Nanobody design against an ABM domain-containing protein

The surface the binder covers is a patch of helices, strands and loop on an ABM domain-containing protein from Hyphomicrobiales. The binder is a nanobody, with three variable loops, CDR1 to CDR3. All structures here are computed, and every outcome reflects how a prediction model rates the interface, with nothing measured.

Target sequence: MQSKVIELVSFSLKPSADPGAFLSDNAAVEAFCRGQEGFVSRRLSRDDNGGWVDCVEWESMEAAQAAAKAIGKAEGVGPWLAAIDMDGLAMRHLTVQAAL

Starting nanobody: DVQLVESGGGLVHPGGSLRLSCAASGRDFRFYIVGWFRQAPGKDREFVAAIRISRSSTYYADSVQGRFTISRDNDKNSVYLQMNSLKPEDTAVYYCAARFIFVYGFSENDFAYWGRGTQVTVSS

Here is the predicted structure of the unmutated complex.
Amino acid sequence: MQSKVIELVSFSLKPSADPGAFLSDNAAVEAFCRGQEGFVSRRLSRDDNGGWVDCVEWESMEAAQAAAKAIGKAEGVGPWLAAIDMDGLAMRHLTVQAAL
Amino acid sequence: DVQLVESGGGLVHPGGSLRLSCAASGRDFRFYIVGWFRQAPGKDREFVAAIRISRSSTYYADSVQGRFTISRDNDKNSVYLQMNSLKPEDTAVYYCAARFIFVYGFSENDFAYWGRGTQVTVSS
Repeated sequence: MQSKVIELVSFSLKPSADPGAFLSDNAAVEAFCRGQEGFVSRRLSRDDNGGWVDCVEWESMEAAQAAAKAIGKAEGVGPWLAAIDMDGLAMRHLTVQAAL
Repeated sequence: DVQLVESGGGLVHPGGSLRLSCAASGRDFRFYIVGWFRQAPGKDREFVAAIRISRSSTYYADSVQGRFTISRDNDKNSVYLQMNSLKPEDTAVYYCAARFIFVYGFSENDFAYWGRGTQVTVSS
């Protein structure tokens, strides 16, 4: 039995990016996630300082890695990705130890 | 499709230098990490160095740290590996490879796109 995994991605948007457009473009990422084997849930959040966190739960590390390999080819996600300041992007994978 | 083409391999004496080039085509590589693996005869393919195309973040295997320098020219969609202080142990086929930025790890299986390889031979 594989442990569930949290994929935690933190980032800022490029200075030129419009957060409203970014949220509108997020629909393509939602569609992508729903189509991925092993997807459990996702929360895209923002703090008061322009920091963003995309928190995605996967059934396994294998599912998380397969999705990471696939998203670059996914239809419609380009504008969403293009808004991100990739220079500051950080990603962690966390094995779930307890859940309710 | 993504294509990666290596060049710059050859024969060099120990202590010498060589510069490898990897030309990329067929995809916007700003979302990728591009790097180099090598395979010596009878050994598994091993990670050498990588660079994040969107910025100059670099990653090196311990065995080449301080001797090799990876760099990029985004206008030419190219990545370069400057290899200095070459040793006979550096003899291998060198492969250019690319990995999407959200994939973690520097194992062979983490990289989706591969070149055909270029031979580097370090011998007297």

Numbering is sequential along each chain and follows no antibody scheme. Each round changes the incumbent, the best design so far, and is judged against it. The first incumbent is the starting nanobody, which the model cannot place on the target with confidence.

Round 1. Tyrosine in place of Phe31, in CDR1, is predicted to be harmless, rating about level with the incumbent. The change adds only a hydroxyl to the ring. Neither version docks reliably, so there are no contacts to compare, and the starting design stays.

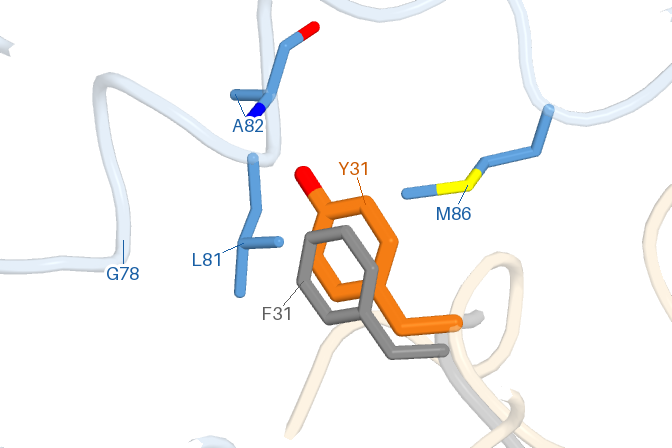
Tyrosine in place of Phe31 near target Gly78, Leu81, Ala82 and Met86, with the old side chain gray, the new one orange and the target's residues blue. Here and below, any dashes link polar atoms that lie close in one sampled model; a bond that most other predictions lack is treated as absent in the text.

Round 2. With tryptophan in place of Phe100, in CDR3, the design is inferior by the score. Its placement remains uncertain, so contacts cannot show why the larger ring does worse. Phe100 is kept.

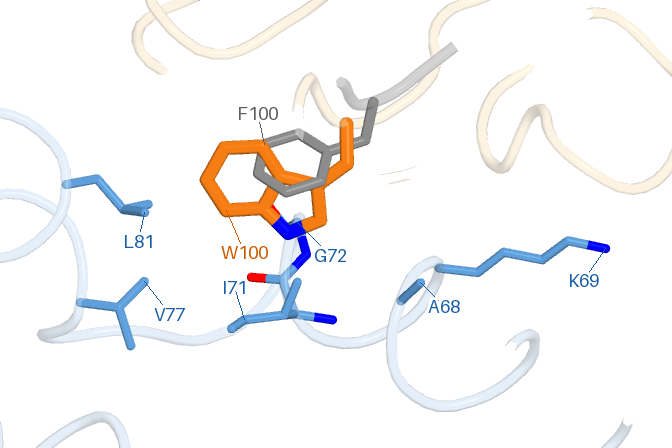
Tryptophan in place of Phe100, with target Ala68, Lys69, Ile71, Gly72, Val77 and Leu81.

Round 3. Tyrosine in place of Ile53, in CDR2, makes the nanobody more likely to bind, by the model. The complex now settles into a defined arrangement, yet Tyr53 has no consistent contact with the target. The benefit may be indirect, perhaps through the shape of the loop. This design becomes the incumbent.

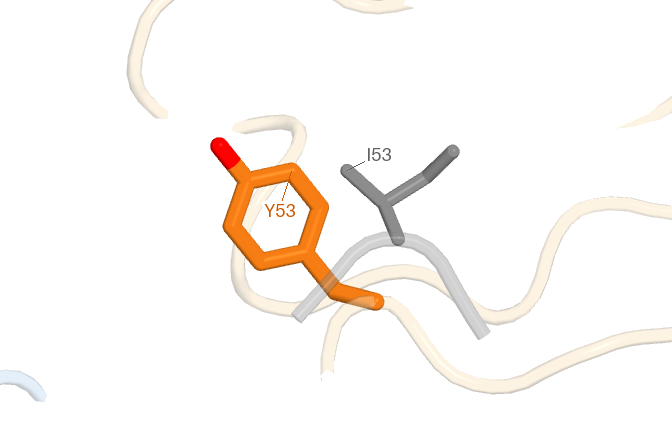
Tyrosine in place of Ile53, with no target residue close enough to be drawn.

Round 4. Glutamine in place of Arg52, in CDR2, is predicted to be harmful. The arginine hydrogen-bonds to the backbone of target Met86 and Leu89, a job that suits a long side chain with several donors. With the shorter, neutral glutamine, the model loses its hold on the arrangement, suggesting that this incumbent relies on those bonds. Arg52 stays.

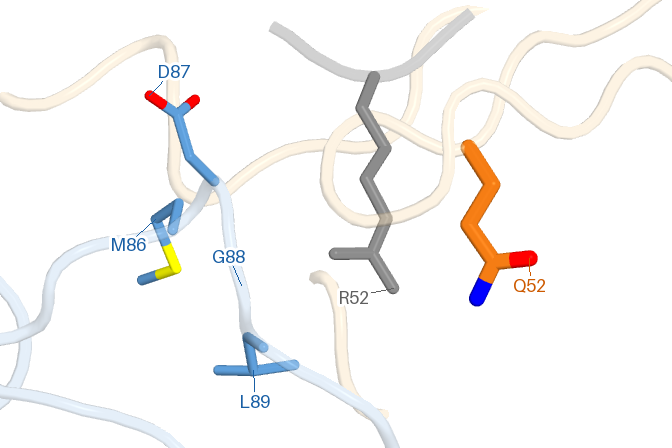
Glutamine in place of Arg52, beside target Met86, Asp87, Gly88 and Leu89.

Round 5. The variant with glutamate in place of Ala112, in CDR3, is superior by the score. Alanine makes no lasting contact, whereas glutamate reaches target Lys73 and forms a salt bridge. Pairing with that positive charge plausibly explains the gain, and Glu112 is carried forward.

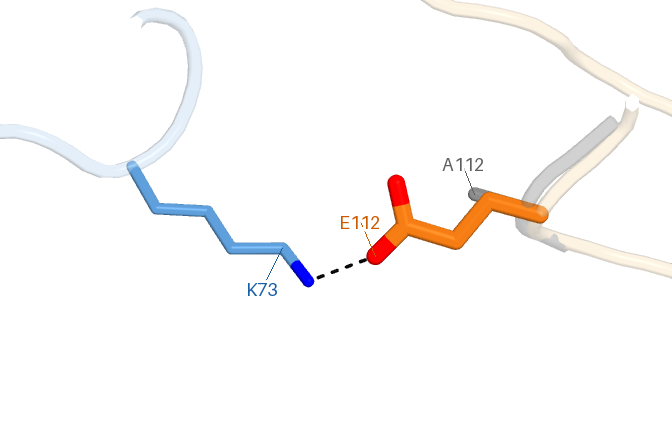
Glutamate in place of Ala112, with target Lys73.

Round 6. Tyrosine in place of Phe100 and tryptophan in place of Glu112, both in CDR3, leave the design far less likely to bind, by the model. In the incumbent, Phe100 rests against target Ile71, Gly72 and Leu81, while Glu112 pairs with Lys73. The variant has no dependable placement. A hydroxyl may be unwelcome on that nonpolar patch, and tryptophan cannot make the salt bridge, but the two effects cannot be separated. Both changes are dropped.

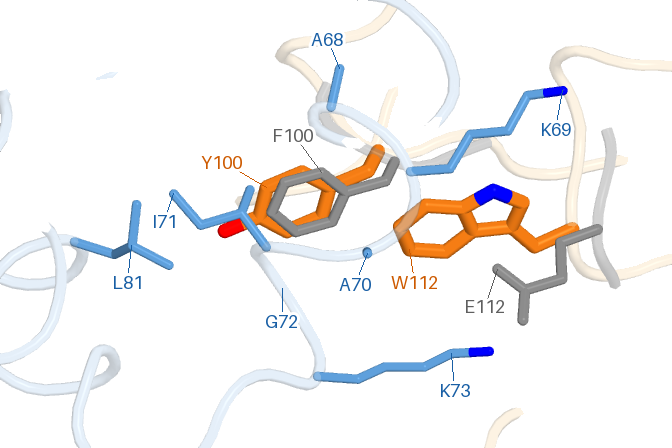
Tyrosine in place of Phe100 and tryptophan in place of Glu112, with target residues including Ile71, Gly72, Lys73 and Leu81.

Round 7. Leucine in place of Tyr104, in CDR3, is inferior by the score. The tyrosine lies against target His93 and hydrogen-bonds through its own backbone to target Gln65. Leucine keeps the His93 contact but loses the bond, possibly because its branched side chain shifts the loop. The incumbent stands.

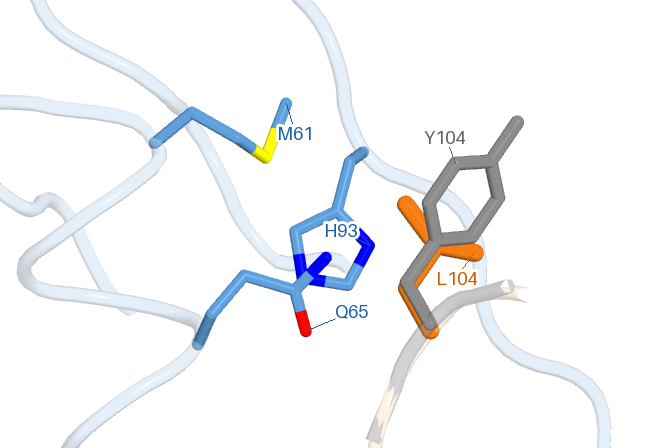
Leucine in place of Tyr104, near target Met61, Gln65 and His93.

Round 8. Serine in place of Tyr104 is predicted to be helpful. It retains the backbone bond to target Gln65 and the contact with His93, and adds side-chain hydrogen bonds to both. Elsewhere, the binder's Phe31 loses contact with target Ala82. Taken with the leucine result, this suggests that a small hydroxyl side chain suits these polar neighbours better than bulk does. Ser104 joins the incumbent.

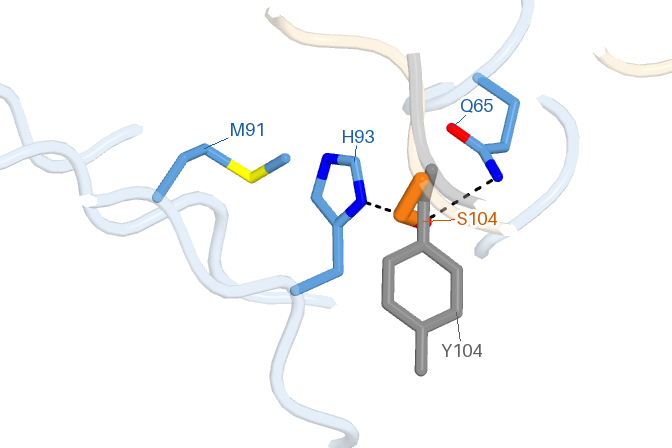
Serine in place of Tyr104, with target Gln65, Met91 and His93.

Round 9. Valine in place of Phe31 in CDR1, aspartate in place of Ser54 in CDR2 and valine in place of Phe102 in CDR3 are together predicted to be very harmful. The model can no longer position the binder reliably. In the incumbent, Phe31 covers target Leu81 and Met86, Phe102 nestles among Val9, Ala68, Leu81 and Leu89, and Ser54 adjoins target Asp87. The valines offer much less hydrophobic surface, and the aspartate could repel Asp87. Any of these might contribute, and none is kept.

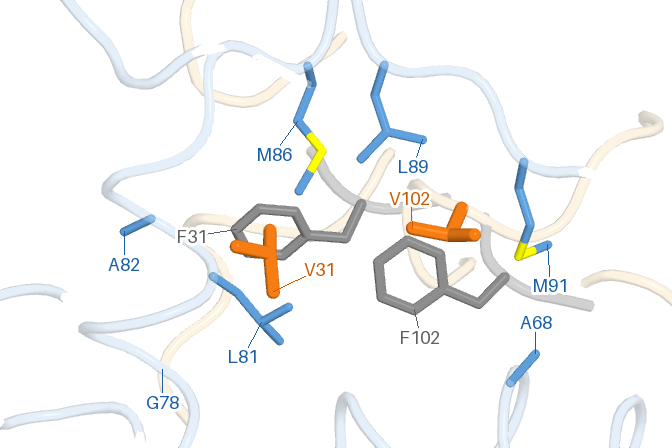
Valine in place of both Phe102 and Phe31, with target residues including Ala68, Leu81, Met86 and Leu89.

Round 10. Glutamine in place of Arg52, tried again on the present incumbent, is predicted to be harmless. The hydrogen bonds to the backbone of target Met86 and Leu89 give way to a glancing contact, yet the rating is about the same. The difference from round 4 may be that Glu112 and Ser104 now help hold the complex, making Arg52 less necessary. With no gain, the incumbent keeps its arginine.

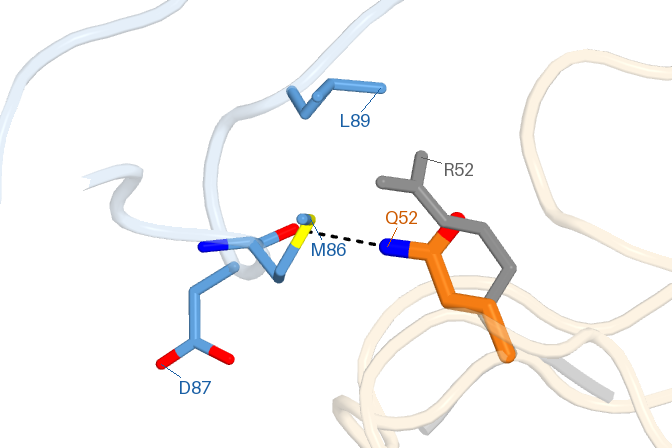
Glutamine in place of Arg52, with target Met86, Asp87 and Leu89.

Round 11. Tyrosine in place of Arg30 in CDR1, with tyrosine in place of Arg52 and isoleucine in place of Ser54 in CDR2, makes binding less likely, by the model. Some contacts look favourable: Arg30's positive charge near target Lys14 is gone, Tyr30 and Ile54 both meet target Met86, and the binder's Arg55 gains a hydrogen bond to the backbone of target Asp87. However, Tyr52 makes no consistent contact, and position 54 leaves Asp87. Round 10 cautions against blaming the lost Arg52 bonds alone, so the cause is unresolved. The set is dropped.

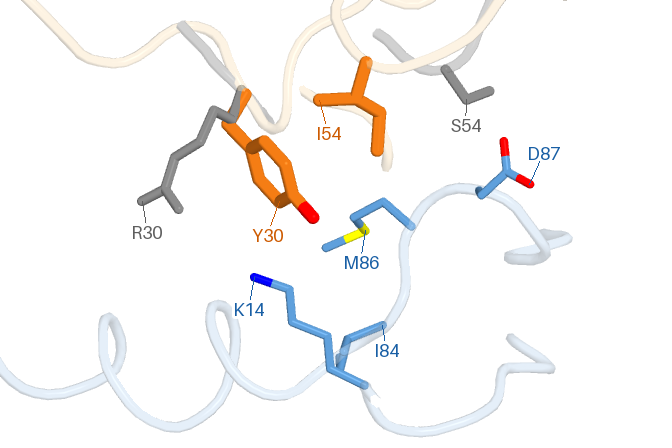
Isoleucine in place of Ser54 and tyrosine in place of Arg30, with target Lys14, Ile84, Met86 and Asp87.

Round 12. Tyrosine in place of Phe31 in CDR1, plus lysine in place of Arg99 and glutamate in place of Asn109 in CDR3, gives a design that is superior by the score. Tyr31 covers target Leu81 and Met86 as phenylalanine did. Position 99 stays without a regular partner, and Glu109 retains the bond from its backbone to target Lys69. These unchanged contacts do not explain the gain, and no single change can take the credit. All three are carried forward.

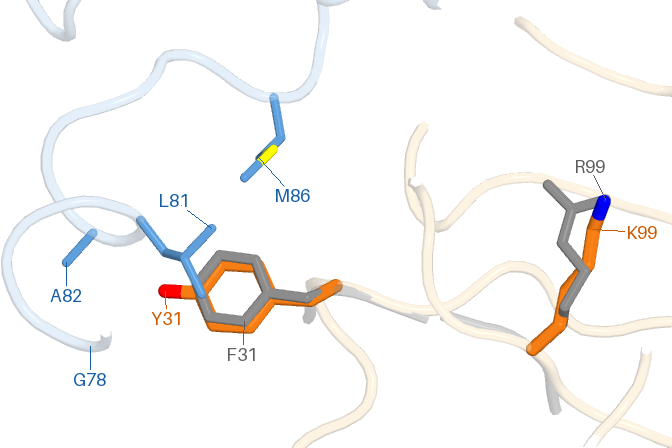
Tyrosine in place of Phe31 and lysine in place of Arg99, with target Gly78, Leu81, Ala82 and Met86.

Round 13. Lysine in place of Arg52 in CDR2, with asparagine in place of Phe102 and tyrosine in place of Ser104 in CDR3, is far inferior by the score. The docking becomes uncertain. Lysine has fewer donors for the backbone of target Met86 and Leu89, asparagine brings a polar group to the hydrophobic site around Leu81, and tyrosine undoes the change that added bonds to Gln65 and His93. Their shares of the loss are unknown, and the incumbent stays.

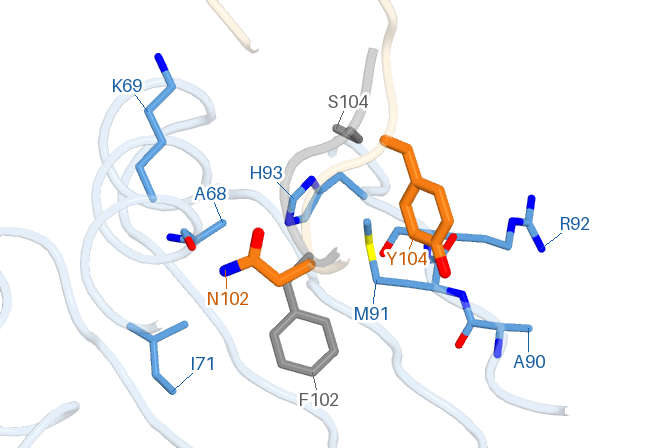
Asparagine in place of Phe102 and tyrosine in place of Ser104, laid onto the earlier design's pose, with target residues including Ala68, Ile71, Met91 and His93.

Round 14. Valine in place of Phe102, on its own, makes the nanobody much less likely to bind, by the model. The ring bridges target Val9, Ala68, Leu81 and Leu89, and without it the model finds no trustworthy arrangement. Valine is also hydrophobic, so size and shape appear to matter here. Losing this ring could be enough to account for rounds 9 and 13, though that does not clear their other changes. Phe102 is retained.

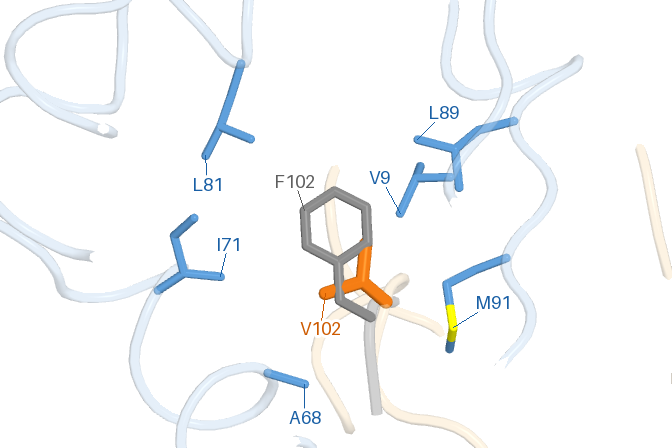
Valine in place of Phe102, among target Val9, Ala68, Ile71, Leu81, Leu89 and Met91.

Round 15. Asparagine in place of Ser57 in CDR2 and glutamate in place of Asp110 in CDR3 are jointly predicted to be helpful. Asn57 just brushes target Asp87, where serine had no regular contact. Glu110 grazes target Gln65 and Lys69, as aspartate did. Such light contacts leave the gain unexplained, and the pair enters the incumbent together.

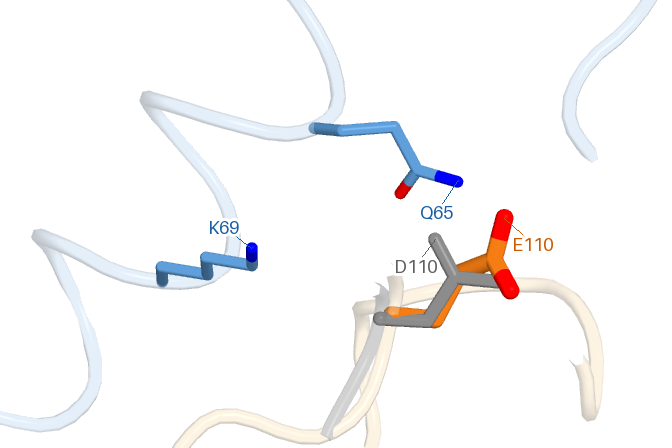
Glutamate in place of Asp110, near target Gln65 and Lys69.

Round 16. With lysine in place of Arg27 in CDR1 and lysine in place of Ser104 in CDR3, the design is far inferior by the score. Arg27 hydrogen-bonds to the backbone of target Gly72, which Lys27 only skims. Lys104 still lies against target His93 but has none of serine's hydrogen bonds to it or to Gln65. The binder's Phe102 gains contact with target Met91, while its Ile101 loses Leu89, hinting that CDR3 shifts. The missing bonds are a likely cause, though neither change is isolated. Both are dropped.

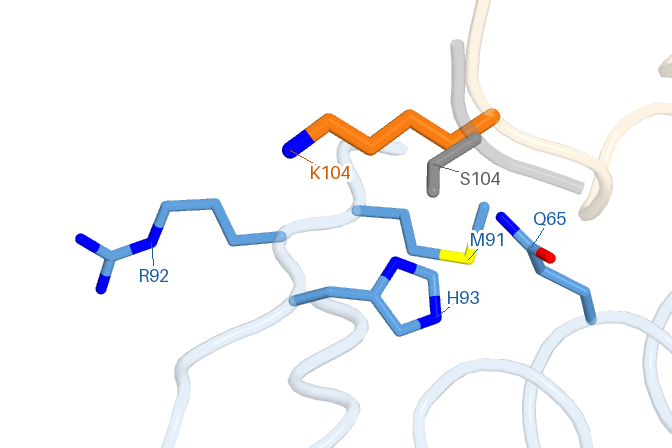
Lysine in place of Ser104, with target Gln65, Met91, Arg92 and His93.

The best design overall is the incumbent from round 15. It carries Tyr31, Tyr53, Asn57, Lys99, Ser104, Glu109, Glu110 and Glu112. By the model it is far more likely to bind than the starting nanobody, and its interface is predicted with confidence.

Final nanobody: DVQLVESGGGLVHPGGSLRLSCAASGRDFRYYIVGWFRQAPGKDREFVAAIRYSRSNTYYADSVQGRFTISRDNDKNSVYLQMNSLKPEDTAVYYCAAKFIFVSGFSEEEFEYWGRGTQVTVSS

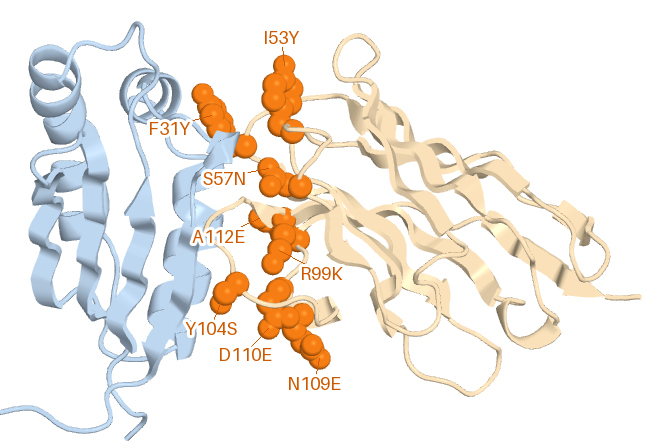
The whole final complex, with the target pale blue, the binder pale orange and the side chains that differ from the start as orange spheres.

The predictions favor a binder that covers the hydrophobic area around target Leu81 with aromatic rings. Phe102 has the clearest support, spanning target Val9, Ala68, Leu81 and Leu89. Phe100 meets Ile71, Gly72 and Leu81, while Tyr31 covers Leu81 and Met86 and, in the final model, hydrogen-bonds to the backbone of Ala82. The binder's Ile101 and Val103 extend the packing to target Leu89, Ala68 and Lys69, though neither was varied.

Around that core, the model prefers matched polar partners: a small hydroxyl at binder position 104 for target Gln65 and His93, and an acid at 112 for target Lys73. Tyr53 helps without a steady contact. The binder's Arg27 and Arg52 bond to the target's backbone, with Arg52 appearing less important once other contacts are established. Ser54 bonds to target Asp87, and the backbone of Glu109 to target Lys69.

The predictions argue against shrinking Phe102, enlarging Phe100, or putting a bulky side chain at 104. On the weaker evidence of combined changes, they also discourage giving up the acid at 112 or placing an acid at 54, next to the target's Asp87.